# Mutating a minibinder against an Acinetobacter extracytoplasmic protein

The target is an NF045616 family extracytoplasmic (lipo)protein from Acinetobacter.

Target sequence: MNKSVFLYVSIGLFISGCNQQNHELNIKMSNENLCIYTNEHQGYKTENFLVHFGLINFDKDYKAEYENKYNNTVFPTEIKNCIYIPLNKIEKDKAYTITLSTINKTFTSRICILEKNNSFSIKQVKAGESTCD

Starting minibinder, 70 residues: MEIEILSAKMKGKYLSVLAEVDGEKIKQFFRVDEDGDVFLLSNYAEAFKGKELNLAASMEDGKIVIEVED

Predicted starting complex, target first:
């Protein structure tokens, strides 16, 4: 029983195994960039997708501090065809949600970029947390 | 599963949805492009345990359709 026209949905009991596919986004440090890719092994197909990230702040509406739409672009399925995000767009020691979205799947990672001894590293942030601790 | 949409607000191409699913609130943000593409931007879980419940939004006949996916 789908009441989507009235912005109310109550049918969830029939579709318990069909997730929105909240997949993990893989992120690797590469010089002055983050290299992001998925675990989808579907070959080198082109897709439309959106890459975006913003600070985790549960007290405010989400705001994408970076947002870039890719049209007819080879989907990033591994390190060698990853999408690069400039590291200078990410404040150090702050928690971000980084997301790659298609029309039917999302791939998300929650990270902090930590600076120690003139080098950077990636720290994973647990769901529901908004700090780098 | 009991689902209630508490608010759905559109500002420009961005859609903000607040829903309550089985007593837990989910706040999600979407980007709705002119070509009909709808992208999930963020999933907030106020006082939640990191649940994976997400809302899906799509454009049908000029209306925003919101569904729950689990």

All structures and outcomes here are computed rather than measured, with each design judged at its predicted binding interface.

## Design 1: S42Q+K49P

In terms of predicted binding, S42Q+K49P is an improvement over the starting design. On binder strand 4, Gln42 lies against target Tyr62, as serine did. Loop position 49 has no lasting target contact as lysine or proline, but binder Asn54 now meets target Gln21. Glutamine may cover the tyrosine better, or proline may stiffen the loop; their effects cannot be separated. This design becomes the incumbent, the best so far and the base for further mutation.

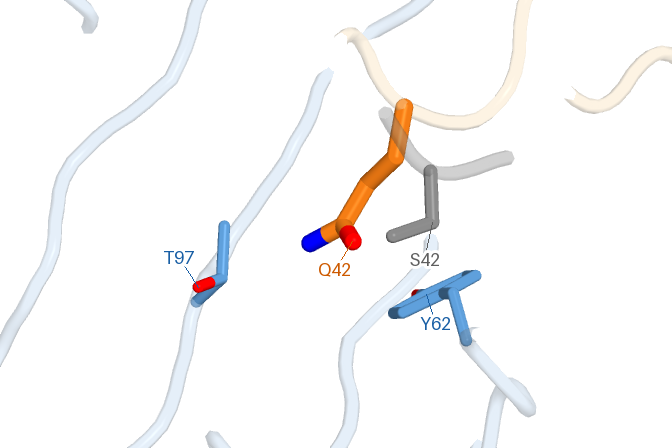
S42Q beside target Tyr62 and Thr97, with the old side chain gray, the new one orange and target residues blue. The close-ups each come from a single predicted structure, whose polar contacts are dashed; the text follows the consensus of the predictions, so the two can differ.

## Design 2: Q28S

Q28S is predicted to render the binder neither more nor less potent. Gln28, on binder strand 3, only grazes target Gln21, so shortening it probably sacrifices little. Contacts shuffle elsewhere, including a new salt bridge from binder Glu52 to target Arg110, without net benefit. The incumbent stays.

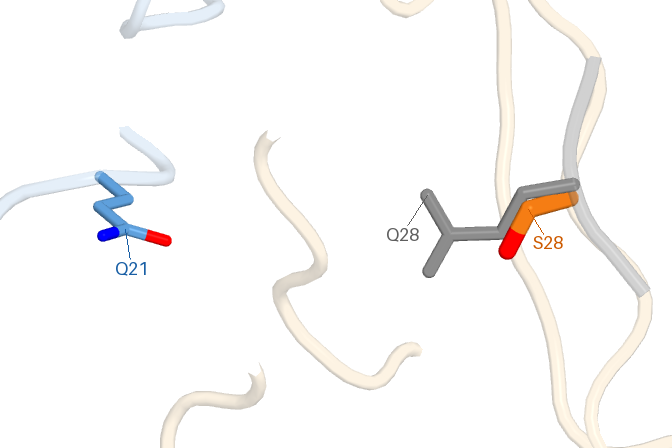
Q28S beside target Gln21.

## Design 3: N43S

The model says N43S leaves the interface about as strong as before. Neither side chain engages the target from this spot on binder strand 4. The binder does shift: its Pro49 and Glu52 reach target Phe58 and Arg110, while its Ile5, Ala8 and Asn54 lose contacts. These changes may cancel out, and the mutation is not kept.

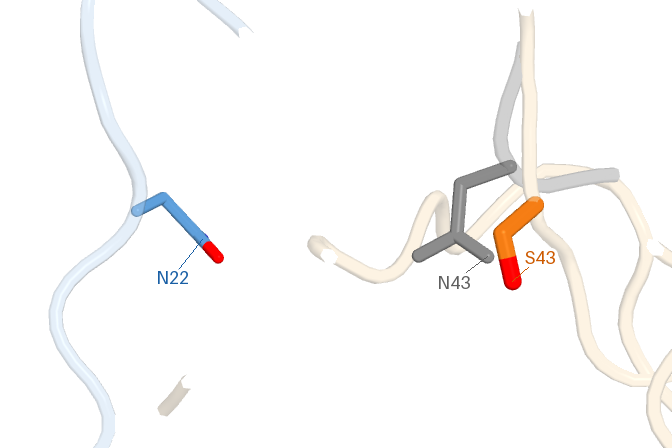
N43S with target Asn22.

## Design 4: D33Q+E34L

For D33Q+E34L, the predicted verdict is a severely impaired binder. In the incumbent, Asp33 on strand 3 forms a salt bridge with target Lys69, and the adjoining loop's Glu34 rests against target Lys3. The variant cannot be placed reliably on the target, so its contacts are unknown. Removing negative charges near lysines is a plausible cause, though neither mutation can be blamed alone. Both are dropped.

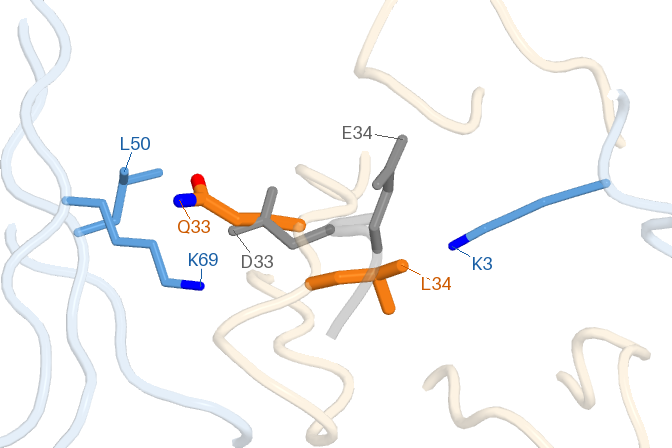
D33Q+E34L laid onto the incumbent's pose, with target Lys3, Leu50 and Lys69.

## Design 5: A8L+V65I

Between the incumbent and A8L+V65I, neither is predicted to bind better. On binder strand 1, Ala8 touches target Leu7, whereas the bulkier leucine finds no steady partner. On strand 6, binder position 65 only brushes target Tyr8 as either residue. Packing with target Val5 and Val9 also disappears, suggesting that these N-terminal contacts contribute little. The incumbent stands.

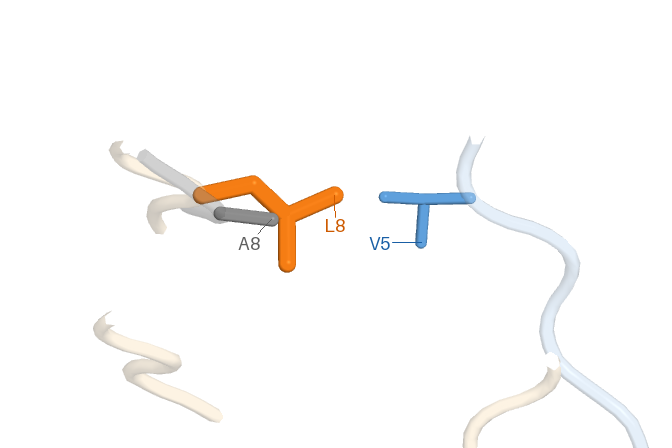
A8L with target Val5, the old binder laid onto the new pose.

## Design 6: R31Y+E34D

In terms of predicted binding, R31Y+E34D is a large step backward. Arg31, on binder strand 3, lies against target Leu50 and pairs its charge with target Glu67, a salt bridge that tyrosine cannot make. E34D keeps its charge but shortens the side chain that reached target Lys3. No dependable binding arrangement emerges, either mutation could contribute, and both are discarded.

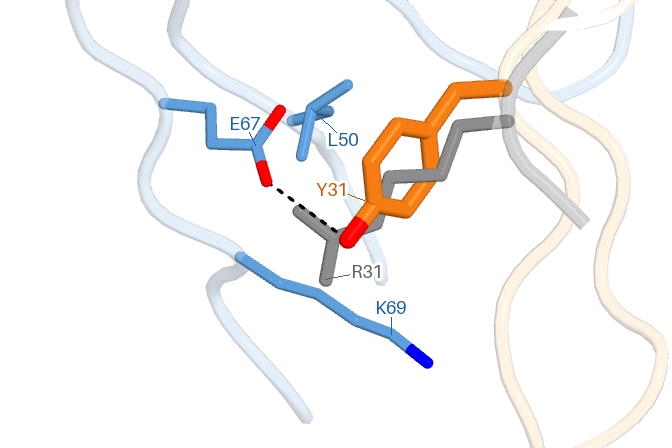
R31Y with target Leu50, Glu67 and Lys69.

## Design 7: R31F

R31F is predicted to render the binder far less potent. Again the complex is too uncertain to read, but this time a single mutation is responsible. Phenylalanine could in principle pack against target Leu50, yet it offers no charge to target Glu67. Both aromatic replacements fit the inference that this site needs arginine's positive charge and flexible reach. The binder keeps Arg31.

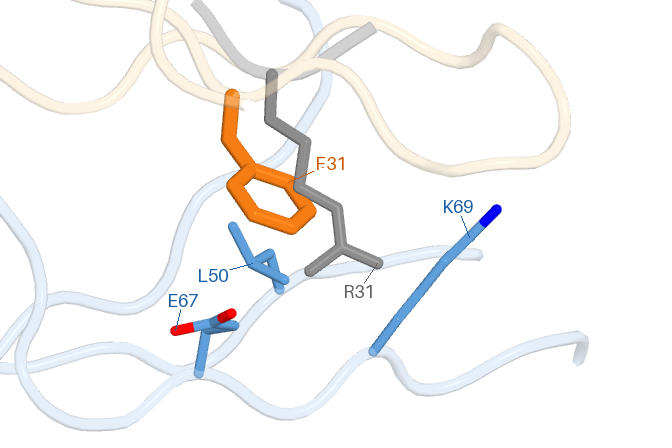
R31F with target Leu50, Glu67 and Lys69.

## Design 8: F48D+E52S+M59L

The model says F48D+E52S+M59L strengthens the interface. In a binder loop, Glu52 only skims target Gln20, while the smaller Ser52 hydrogen bonds to target Asn22. Binder positions 48, in the loop, and 59, on strand 5, have no steady target partner before or after. Binder Pro49 also settles against target Phe58, while the salt bridge from binder Lys27 to target Asp61 and some packing near the target's N-terminus disappear.

A short hydroxyl suits an asparagine partner, so the new hydrogen bond may help, but the credit belongs to the set. All three mutations enter the incumbent.

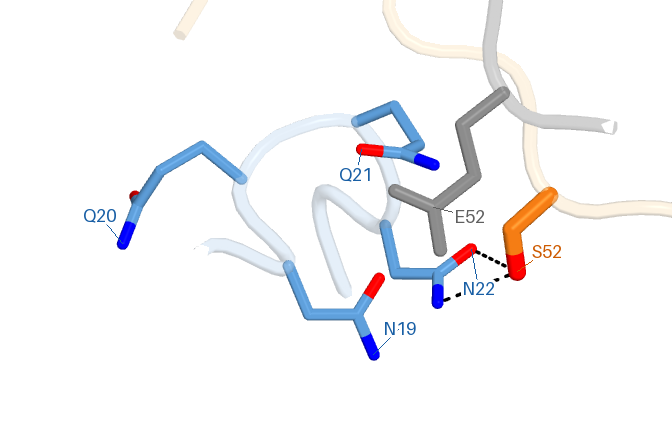
E52S with target Asn19, Gln20, Gln21 and Asn22.

## Design 9: F29P+L40V+N54H

The computed verdict on F29P+L40V+N54H is a greatly impaired binder. Phe29, on binder strand 3, covers target Asp61 and Tyr62, while proline reaches only the tyrosine. Binder Val40 preserves leucine's backbone hydrogen bond to target Ser101 and its contact with target Thr106. Binder loop position 54 remains marginal beside target Gln21, and binder Tyr44 loses its packing with target Phe58.

Proline is a reasonable suspect because it lacks the backbone NH used in strand pairing, but its effect is not isolated. None of the three is retained.

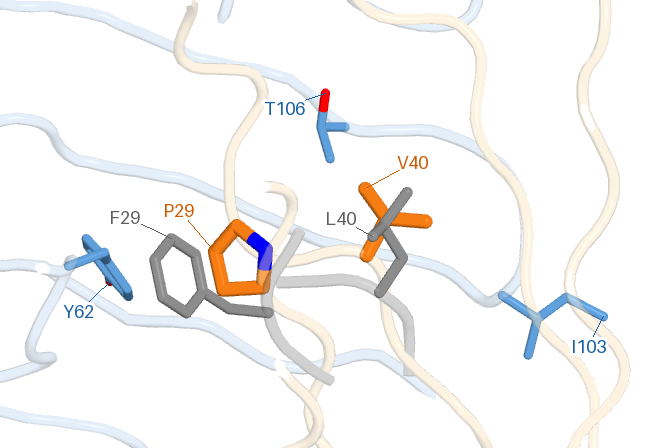
F29P+L40V with target Tyr62, Ile103 and Thr106, the old binder laid onto the new pose.

## Design 10: A19V

Of the incumbent and the A19V variant, neither is the better predicted binder. Position 19, on binder strand 2, makes no consistent target contact as alanine or valine. The pose moves without an evident advantage, so the incumbent is unchanged.

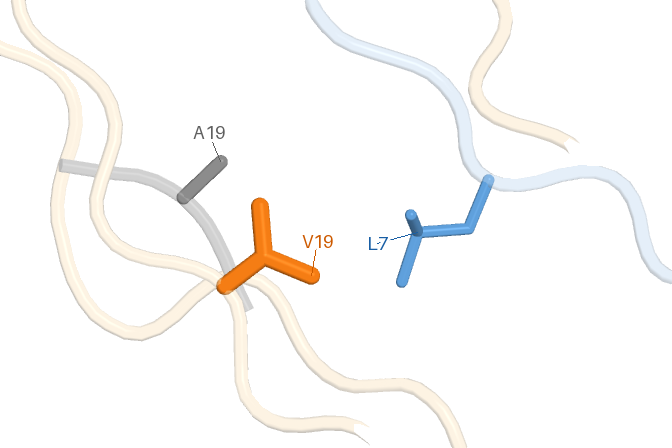
A19V with target Leu7.

## Design 11: Q28S

In terms of predicted binding, Q28S is an improvement over the incumbent. Neither Gln28 nor Ser28 of the binder holds on to the target, so the contacts do not explain the gain. The same mutation is neutral in design 2, without F48D+E52S+M59L, which suggests that its effect may depend on the surrounding sequence. Ser28 is carried forward.

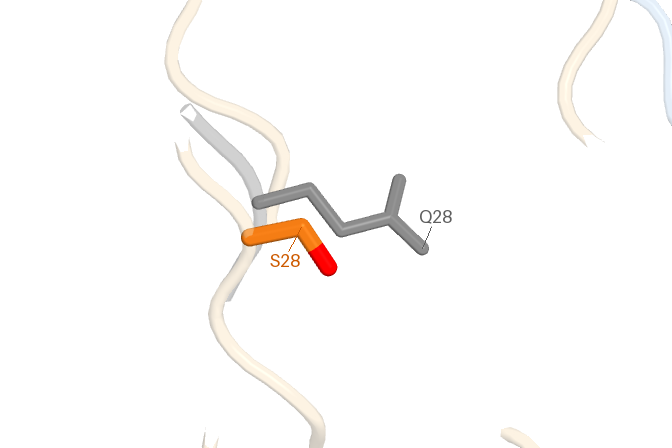
Q28S with the old binder laid onto the new pose and no target residue near enough to draw.

## Design 12: F29I+E69K

F29I+E69K renders the binder much less potent in the prediction. Binder Ile29 still touches target Asp61 and Tyr62. Near the binder's C-terminus, Lys69 just reaches target Asn19, where glutamate had no steady contact. Binder Tyr44 again loses its packing with target Phe58.

A branched aliphatic side chain may be a poor substitute for a flat ring against target Tyr62. That reading also fits design 9, although both designs carry other mutations. The incumbent stays.

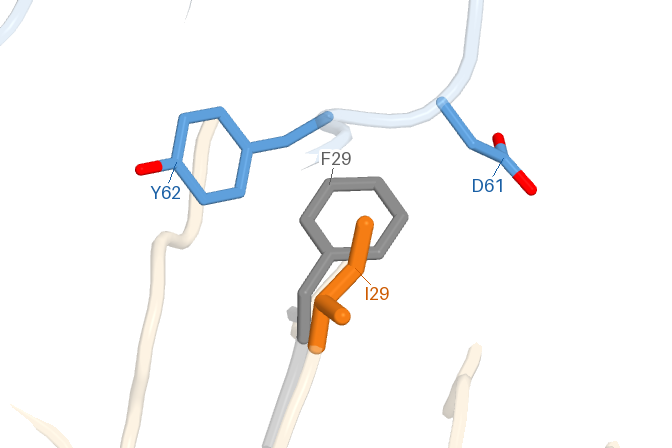
F29I with target Asp61 and Tyr62.

## Design 13: I3Y+Y44L+K63W

The model says I3Y+Y44L+K63W weakens the interface sharply. On binder strand 1, Ile3 packs against target Ile11, whereas tyrosine merely grazes target Gly12 and Phe14. On strand 6, binder Lys63 rests on target Tyr8, which tryptophan hardly meets. Binder Leu44, on strand 4, retains tyrosine's contact with target Phe58.

The pose shifts, separating binder Pro49 from target Phe58 and breaking the backbone hydrogen bond between binder Ile66 and target Ser10. Added bulk or the missing ring at position 44 could be responsible. All three mutations are dropped.

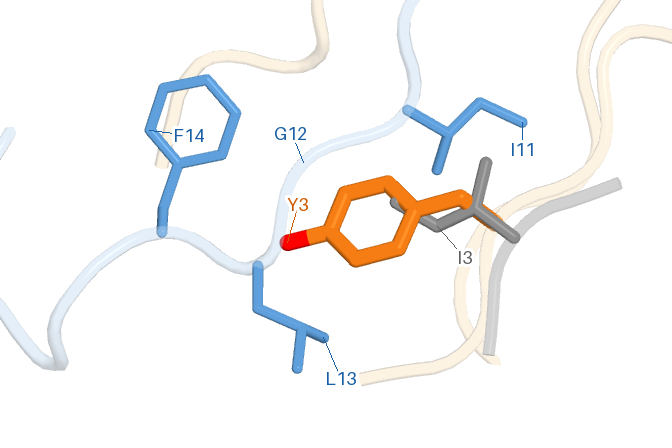
I3Y with target Ile11, Gly12, Leu13 and Phe14.

## Design 14: G50D

For G50D, the predicted verdict is a strongly impaired binder. Gly50, in a binder loop, lightly touches target Ala127 and Gly128. Aspartate packs against the former and hydrogen bonds to the latter's backbone. Binder Lys27 and Leu55 gain contacts too, but binder Tyr44 no longer packs with target Phe58.

Glycine may permit a loop shape or close approach that aspartate disrupts. New contacts need not repay the cost of accommodating them, and Gly50 stays.

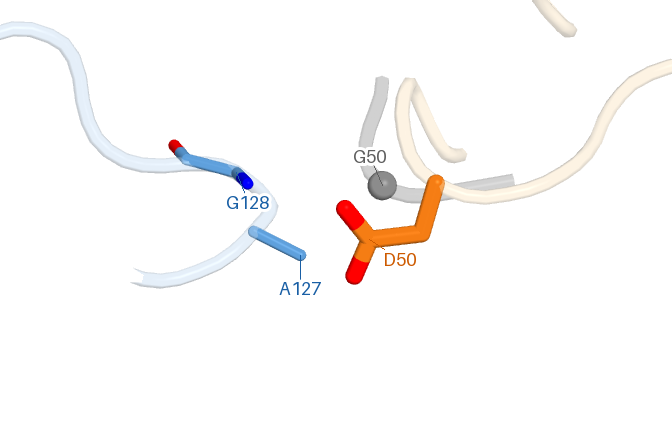
G50D with target Ala127 and Gly128.

## Design 15: A19V

Of the incumbent and the A19V variant, the better predicted binder is the variant. Binder position 19 still has no steady target contact. Elsewhere, binder Asn54 gains a hydrogen bond to the backbone of target Asn104, while binder Ile3, Leu40 and Ile66 lose contacts with target Ile11, Thr106 and Ser10, respectively.

Valine favors strands and may act through the fold, but that alone would not explain its neutral result in design 10. The only sequence difference is binder Ser28, so the two may cooperate in a way the contacts do not reveal. Val19 joins the incumbent.

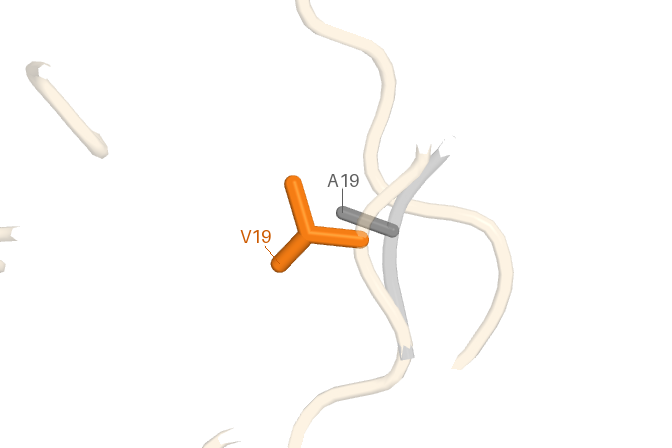
A19V with the old binder laid onto the new pose and no target residue near enough to draw.

## Design 16: E2D+K9D+D33G

In terms of predicted binding, E2D+K9D+D33G is a step backward. Binder positions 2, in a loop, and 9, on strand 1, engage the target in neither design. Gly33 gives up aspartate's packing and salt bridge with target Lys69, and binder Asp37 loses its bridge to that lysine too. As in design 4, lost charge pairing is a likely cause, though position 33 is not changed alone. The incumbent stands.

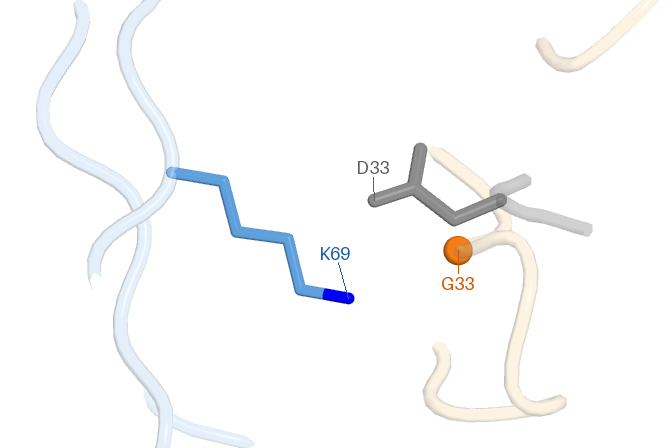
D33G with target Lys69.

## Design 17: D35N

D35N is predicted to render the binder less potent. Asp35, in a binder loop, forms a salt bridge with target Lys69, while the similarly sized but neutral asparagine holds no contact. Binder Asp37 also loses its links to target Asn48 and Lys69. Gains elsewhere, including a bridge from binder Lys13 to target Glu67, do not compensate. The charge at position 35 appears to support the whole acidic cluster, and Asp35 is retained.

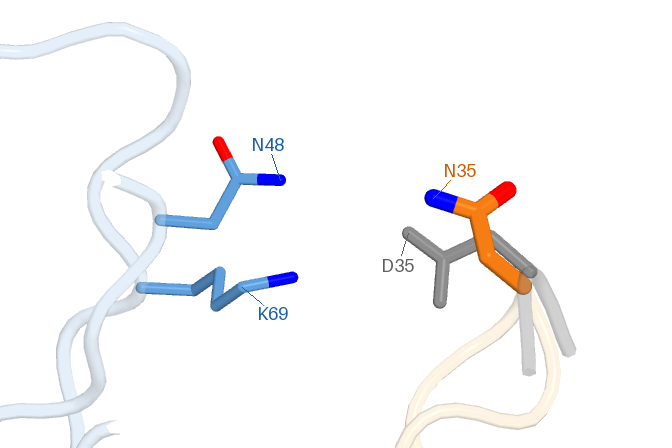
D35N with target Asn48 and Lys69.

## The final design and what the target wants

Design 15 is the best overall. It carries A19V+Q28S+S42Q+F48D+K49P+E52S+M59L and is predicted to bind far better than the starting design, with a confidently modelled interface.

Final sequence: MEIEILSAKMKGKYLSVLVEVDGEKIKSFFRVDEDGDVFLLQNYAEADPGKSLNLAASLEDGKIVIEVED

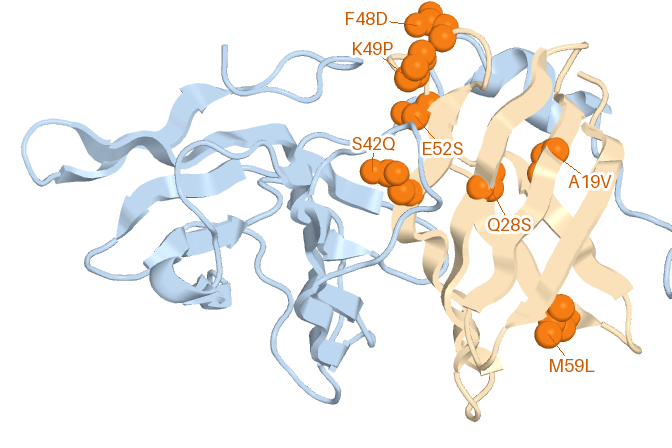
The final complex, with the target pale blue, the binder pale orange and side chains that differ from the start as orange spheres.

The predictions favor complementary charges along binder strands 3 and 4 and the loop between them. Binder Asp33, Asp35 and Asp37 gather around target Lys69. The long, positive Arg31 of the binder lies against target Leu50 and pairs with target Glu67, which also hydrogen bonds to binder Tyr14. Single mutations support Arg31 and Asp35 most directly.

Beside these charges, the favored interface uses aromatic and hydrophobic packing. Binder Phe29 and Leu41, along with Gln42, meet target Tyr62, while binder Tyr44 and Pro49 meet target Phe58. Binder Phe39, never mutated here, sits among target Phe49, Leu50, Lys69, Ser101 and Thr102, and the backbone of binder Leu40 bonds to that serine. At the edge, binder Asn54 hydrogen bonds to the backbones of target Gln20 and Asn104. Binder Val19 and Ser28 seem to help indirectly, and only in some backgrounds.

The predictions argue against an aromatic residue at binder position 31, neutralizing the acidic cluster, or putting aspartate in place of Gly50. More tentatively, since those designs combine mutations, they favor keeping the rings at binder positions 29 and 44.